# Reshaping a nanobody against an Adonisia turfae cyclase

Our target is a cyclase from Adonisia turfae: MNRDILAFTSDAVMDDDSVIRLSDDACQRVSVKTEKFAPRQRKIVASVAIPRSLEQVWKILTDYEKLSDFVPNLTSSRLLPRSDGGIRLEQIGAQCFLNFKFCARVILDMTEHFPREIGFSMVEGDFKKFIGKWTLQPALLGEQTATILSYELMVQPPLAMPVQLIEHHICHNLTQNLMAICDRTTEQFA

Our starting binder is this nanobody: DVQLVESGGGLVQAGGSLGLSCAASGTTSPGFVMGWYRQAPGKQREMVATSAVDGETDYADSAKGRFTISRDNAKNTVYLQMNSLKPEDTAVYYCNYILSRDSKTSEFYWGQGTQVTVSS

Here is the predicted structure of the unmutated complex.
């Protein structure tokens, strides 16, 4: 069960010229929510407000091999060759439990729709299902240009792992990872 | 240290029922996830059912409609009611208790296992 509360108003306007206006405390908290949509499957959505432009956030996110330099739960992020010229990314995350270590490896095909969306789907890896997207929405934090960065994941864990445990730790990891992305983007484009 | 005491296994004829229970001691915290796994000879251990502290339950396809997991947080005890048993349900059933002290650290505990044998 996800008890985190979104830090921005739900009455945002969605037309061509609209800008989402955020509360002053939105940039200090990652919002995470979850949904059970099928047996042993979860949809997880995490969001953070970053006080930088869409293009600046995009540049940080799409510099794929540098993600592991600053994302704390990502031990490896490496581009792999793909015969059709598409983007294939091997990522390894580590999750340590006190008396059990779980390392998750995924090979993802990335689909970029600049500047608003980066889709990903697992072609090989340690989950039964791992698919989702990053989305970027323009926003204002007070008078400052900002981006709402959202991560959406549909996941089904391996047989031996309780889905609630995977959900619990992914939500924790997403909180840390989105804050790290926010911090890196803010520092790099200060 | 958490210790798990399992009970309720045994021999039953196909179509019968068994109730398993597993009490956790050595902690006052309710299990973040408590559950039942099973392992038949020559097969990998598989999840049967889990019950999270928030009341959510999950079942393996093989258990749906026949097995019911429940828990009593005051007694730190998890139960598995198994109905309409089949010979394919024959296995050692293991209680699993997961303690999550914070969002980063989890501890896994397993019982010694209890044999369930379903004769045809």
């Amino acid at each position: 069960m996800n008890r985190d509360i979104l830090a921005f108003t739900s009455d945002a306007v969605m037309d061509d010229d609209s800008v989402i206006r955020l509360s002053d405390d939105a940039c200090q908290r990652v919002s995470v929510k979850t949904e059970k949509f099928a047996p042993r499957q979860r949809k997880i959505v995490a969001s953070v407000a970053i006080p930088r432009s869409l293009e600046q956030v995009w540049k940080i996110l799409t510099d794929y091999e540098k993600l592991s330099d600053f994302v704390p739960n990502l031990t490896s992020s490496r581009l792999l060759p793909r015969s059709d010229g598409g983007i294939r990314l091997e990522q390894i995350g580590a999750q340590c439990f006190l008396n059990f270590k779980f390392c998750a490896r995924v090979i993802l095909d990335m689909t970029e729709h600049f500047p608003r969306e980066i889709g990903f789907s697992m072609v090989e890896g340690d989950f039964k299902k791992f698919i989702g997207k990053w989305t970027l929405q323009p926003a204002l934090l007070g008078e400052q240009t900002a981006t709402i960065l959202s991560y959406e994941l549909m996941v089904q864990p391996p047989l031996a792992m309780p889905v609630q445990l995977i959900e619990h730790h992914i939500c924790h990891n997403l909180t840390q990872n989105l804050m790290a992305i926010c911090d890196r983007t803010t520092e790099q484009f200060a | 240290d958490v210790q798990l005491v399992e009970s309720g296994g045994g021999l039953v004829q196909a179509g019968g029922s068994l109730g398993l229970s597993c009490a956790a001691s050595g902690t006052t915290s309710p299990g973040f996830v408590m559950g039942w796994y099973r392992q038949a000879p020559g097969k990998q251990r598989e999840m049967v059912a889990t019950s999270a502290v928030d009341g959510e339950t999950d079942y393996a396809d093989s258990a749906k409609g026949r097995f019911t997991i429940s828990r009593d947080n005051a007694k730190n005890t998890v139960y598995l009611q198994m109905n309409s048993l089949k010979p394919e349900d024959t296995a050692v059933y293991y209680c699993n208790y997961i303690l999550s002290r914070d969002s980063k650290t989890s501890e896994f505990y397993w019982g010694q296992g209890t044999q369930v044998t379903v004769s045809s």

Let's look at the site. On the target, P162 leads into a helix bearing Q164, L165, H168 and H172. A loop contributes aromatic F97 and F100, while K36, R40 and R42 supply positive charge.

Every structure and outcome here is computed, and none is measured. Numbering runs sequentially along each chain, without an antibody scheme.

## Round 1: V33N+F108I

We begin with the binder's V33, in CDR1, which rests on target P162, and its F108, in CDR3. That ring nestles among target F97, F100, M161 and L165, while its backbone hydrogen-bonds to N99.

The pair is predicted to destabilize the complex strongly, and no reliable binding arrangement emerges. A polar amide and a smaller side chain probably cover these greasy surfaces poorly, though we cannot apportion the blame. The starting design remains the current lead.

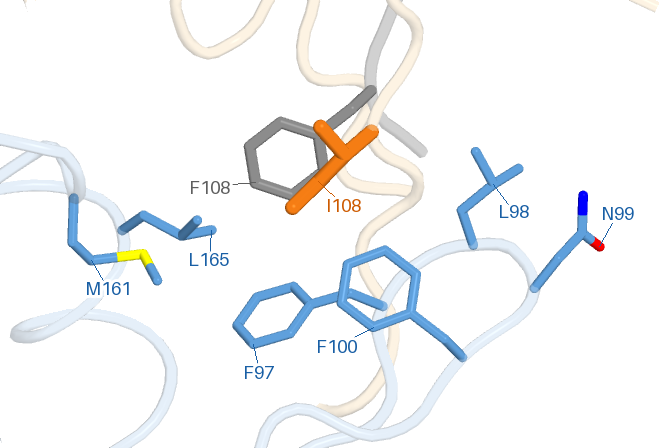
F108I by target F97, F100, M161 and L165, with the old side chain gray, the new one orange and target residues blue. Only one of the repeated predictions is pictured each time, with dashes for its possible hydrogen bonds; some don't hold up in repeat predictions, and the text doesn't count them.

## Round 2: S103L+S106F

Both serines sit in CDR3. S103 hydrogen-bonds to target H169 and H172; S106 touches target F97 and hydrogen-bonds to H169 and the L98 backbone.

Predicted stability hardly moves, so we keep the serines. The new F106 lies against target F97, L165 and H168, and the L103 backbone bonds to H168, but contacts with H169 and H172 disappear. Added packing may simply offset lost hydrogen bonds.

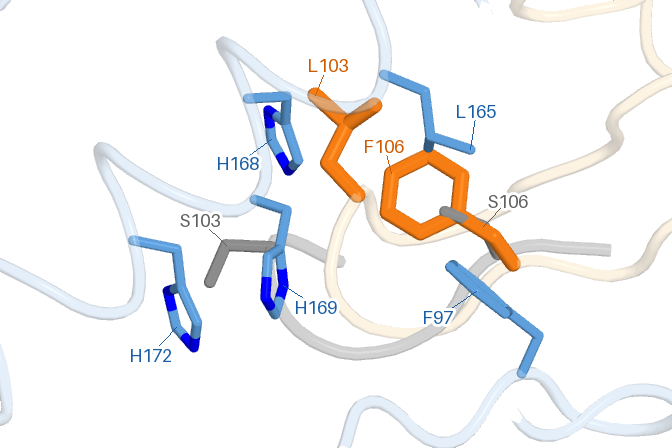
S103L+S106F with target F97, L165, H168, H169 and H172.

## Round 3: F32S+D58P

In CDR1, F32 leans on target H168. In CDR2, D58 forms a salt bridge with target K36 and a hydrogen bond with Q164.

Together, these changes are predicted to destabilize the complex severely, leaving the binder's placement uncertain. The missing ring, the missing charge or proline's rigid backbone could each be responsible. We drop the pair.

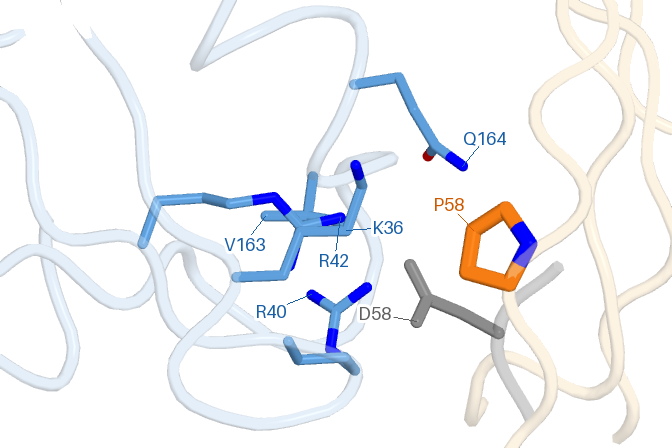
D58P near target K36, R40, R42 and Q164.

## Round 4: F32H

Now binder F32, the ring against target H168, changes alone.

Again we see a large predicted destabilization, with no dependable model of the interface. Histidine is aromatic but smaller and more polar, which suggests that this position needs hydrophobic bulk, something serine also lacks. Phenylalanine stays.

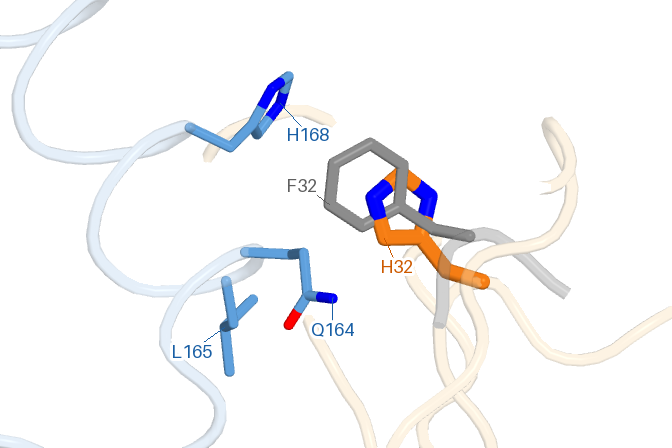
F32H beside target Q164, L165 and H168.

## Round 5: I98L

I98, in CDR3, fits against target P162 and L165.

Leucine is predicted to destabilize the complex, and we set it aside. Its contacts cannot be assigned with confidence. Since these side chains are isomers, the position of the branch probably matters.

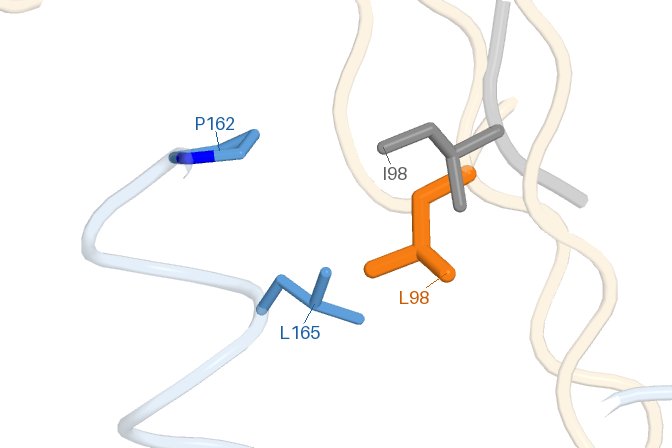
I98L with target P162 and L165.

## Round 6: T105I

Further along CDR3, T105 only grazes target H169.

This change is predicted to stabilize the complex and joins the current lead. Yet I105 makes no lasting target contact in this model. Elsewhere, binder Y37 reaches target F100, binder D58 replaces M47 against target R40, and binder I98 leaves target P162. These shifts do not clearly explain the gain.

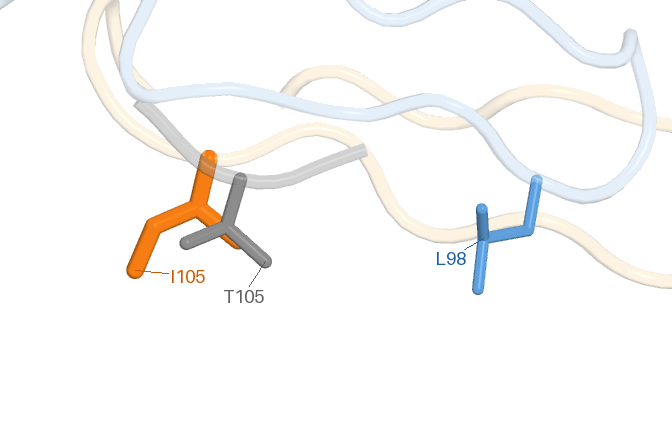
T105I near target L98.

## Round 7: D54S+S106H

In the current lead, D54 of CDR2 forms a salt bridge with target K36, and S106 of CDR3 hydrogen-bonds to target H169.

The prediction is a destabilized complex, so neither change survives. H106 keeps that hydrogen bond and adds packing against target F97, L165 and H169, but S54 loses touch with the target. The lost charge pairing may outweigh the new packing, although the effects are not separated.

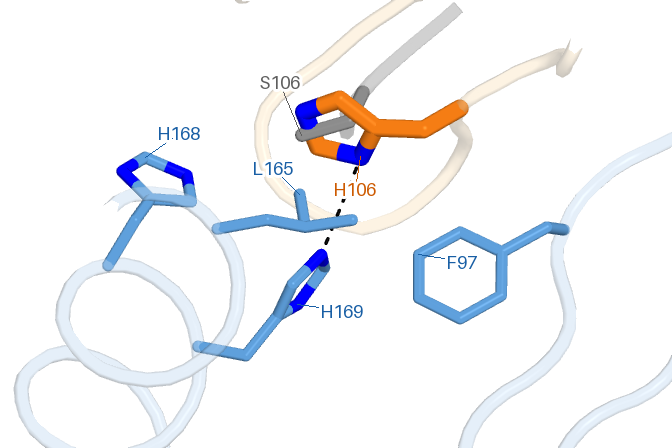
S106H among target F97, L165, H168 and H169.

## Round 8: E56S

E56, also in CDR2, forms salt bridges with target K36 and R42 and hydrogen-bonds to Q164.

Serine here is predicted to destabilize the complex. It merely brushes target Q164, and the salt bridges vanish. The likely lesson is that this basic patch needs a negative partner, and we retain glutamate.

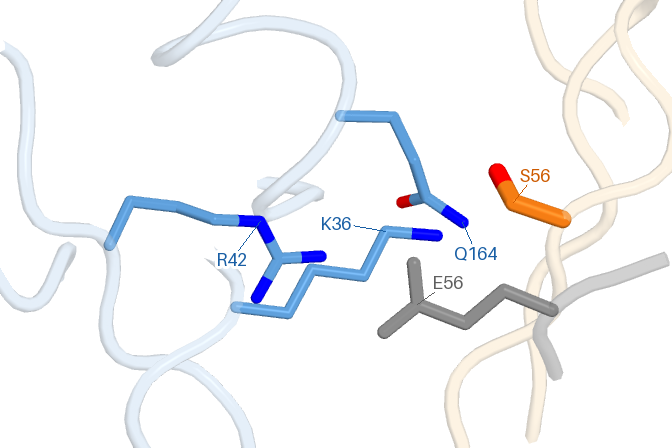
E56S with target K36, R42 and Q164.

## Round 9: E56T+D58E

We vary binder E56, the partner of target K36 and R42, together with binder D58, now salt-bridged to target R40.

This combination is also predicted to destabilize the complex and is left behind. The binder shifts. E58 keeps the bridge to target R40 and adds contact with V163, while T56 scarcely reaches Q164. As with serine, the missing charge at 56 is a plausible cause.

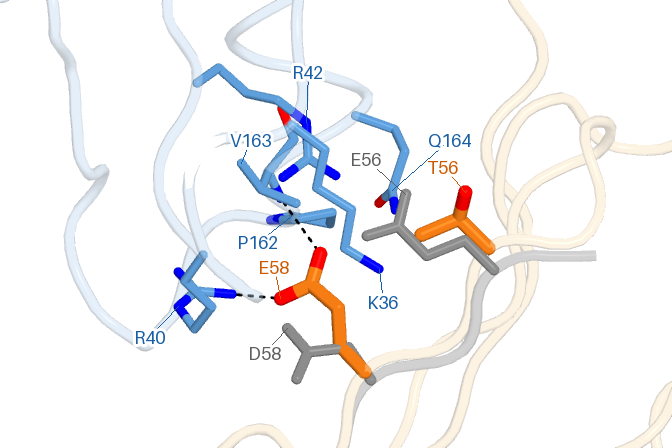
E56T+D58E by target K36, R40, R42, V163 and Q164.

## Round 10: E56P

Next, proline replaces the same binder glutamate, facing target K36, R42 and Q164.

Destabilization is predicted, and the current lead stands. The binder moves, and P56 hydrogen-bonds to target Q164 through its backbone. That apparently cannot replace the salt bridges.

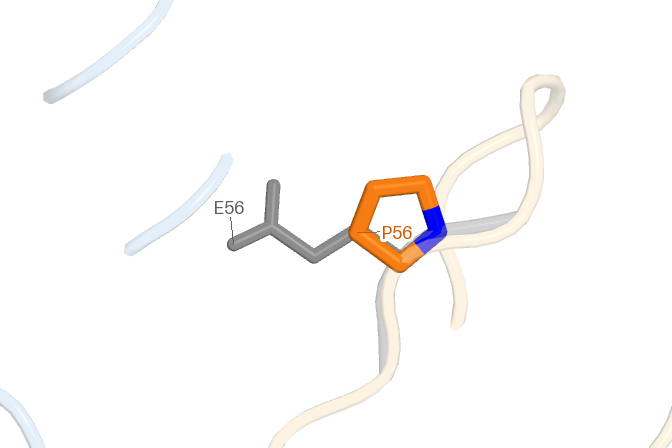
E56P, with the old binder laid onto the new pose and no target residue close enough to draw.

## Round 11: V33L+S103G

Binder V33 sits on target P162, while binder S103 touches and hydrogen-bonds to target H172.

The pair is predicted to stabilize the complex, so both changes join T105I. L33 spreads across target P162, Q164 and L165, and the G103 backbone hydrogen-bonds to target H168 and H172. Leucine may fill the space better, and glycine may let the loop settle against the helix. Neither can claim the credit alone.

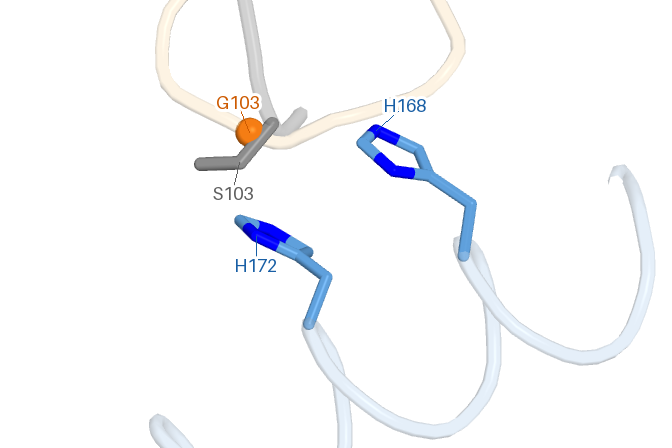
S103G beside target H168 and H172.

## Round 12: E56D

Binder E56 still bridges to target K36 and R42, and its backbone bonds to Q164. It also lies near the target's negatively charged E167.

With aspartate, the complex is predicted to be stabilized, and we carry the change forward. D56 preserves the salt bridges and backbone bond without the close approach to target E167. A shorter acid probably keeps the attraction that serine, threonine and proline give up, while easing repulsion.

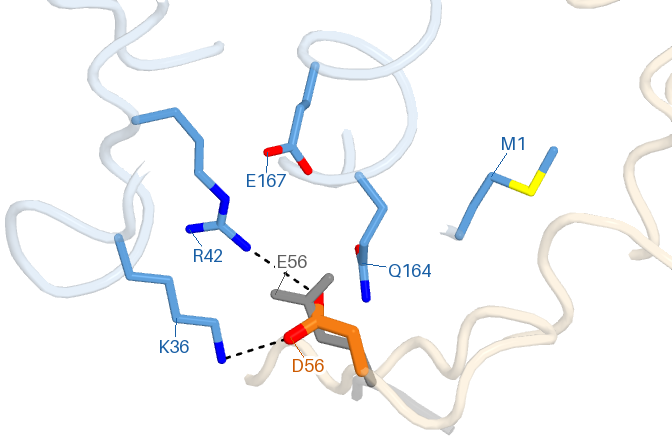
E56D with target K36, R42, Q164 and E167.

## Round 13: P30I

P30, in CDR1, has no persistent contact with the target.

Isoleucine leaves predicted stability essentially unchanged and is not adopted. It finds no partner either, presumably because this position lies outside the interface.

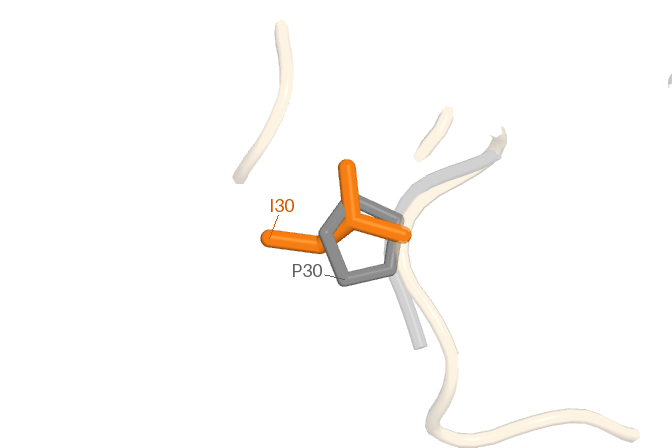
P30I, with no target residue near enough to draw.

## Round 14: V53I+S100T

V53, in CDR2, has no regular target partner. S100, in CDR3, touches and hydrogen-bonds to target H168.

The predicted effect is about neutral, and the current lead holds. I53 stays disengaged, while T100 keeps the packing on target H168 without the hydrogen bond. That bond may contribute little, or other adjustments may compensate.

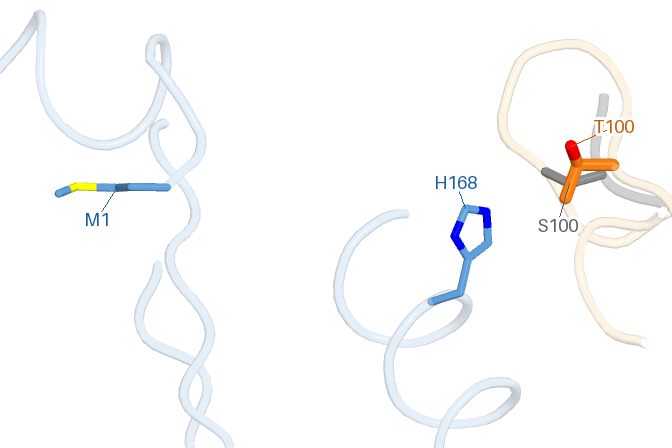
S100T near target M1 and H168.

## Round 15: S29E

S29, in CDR1, makes no consistent target contact.

Glutamate is predicted neither to stabilize nor to destabilize the complex appreciably, so serine stays. E29 also finds no partner, and its charge is probably too remote to matter.

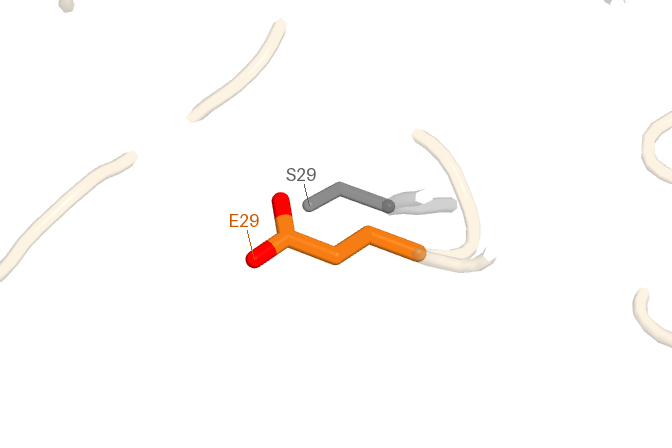
S29E, with no target residue within drawing range.

## The design with V33L+E56D+S103G+T105I

Our best design is predicted to form a far more stable complex than the starting one, with moderate confidence in the modelled interface. Here is its sequence: DVQLVESGGGLVQAGGSLGLSCAASGTTSPGFLMGWYRQAPGKQREMVATSAVDGDTDYADSAKGRFTISRDNAKNTVYLQMNSLKPEDTAVYYCNYILSRDGKISEFYWGQGTQVTVSS

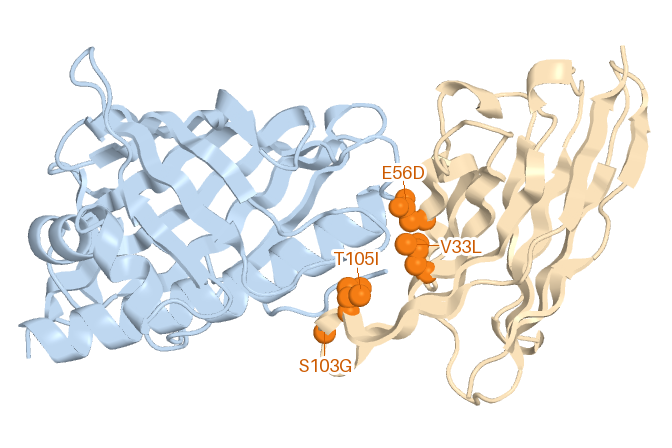
The whole complex, with the target pale blue, the binder pale orange and side chains that differ from the start as orange spheres.

So what does this target want? The predictions favor hydrophobic cover for its helix and aromatic loop. Binder F32 lies on target H168, binder L33 on target P162, and binder F108 on target F97, F100 and L165. In this last model, binder I105 also meets target F97, L165 and H168, and framework Y37 and M47 help enclose target P162.

They also favor acids in CDR2: a short one at 56 for target K36 and R42, with binder D58 facing target R40. In CDR3, glycine at 103, tried only alongside L33, offers its backbone to the target's histidines.

They count against neutral residues at binder position 56, polar ones at 32 and leucine at 98. Judging only from paired changes, we should also be wary of making 33 polar, shrinking F108 or removing the acids at 54 and 58.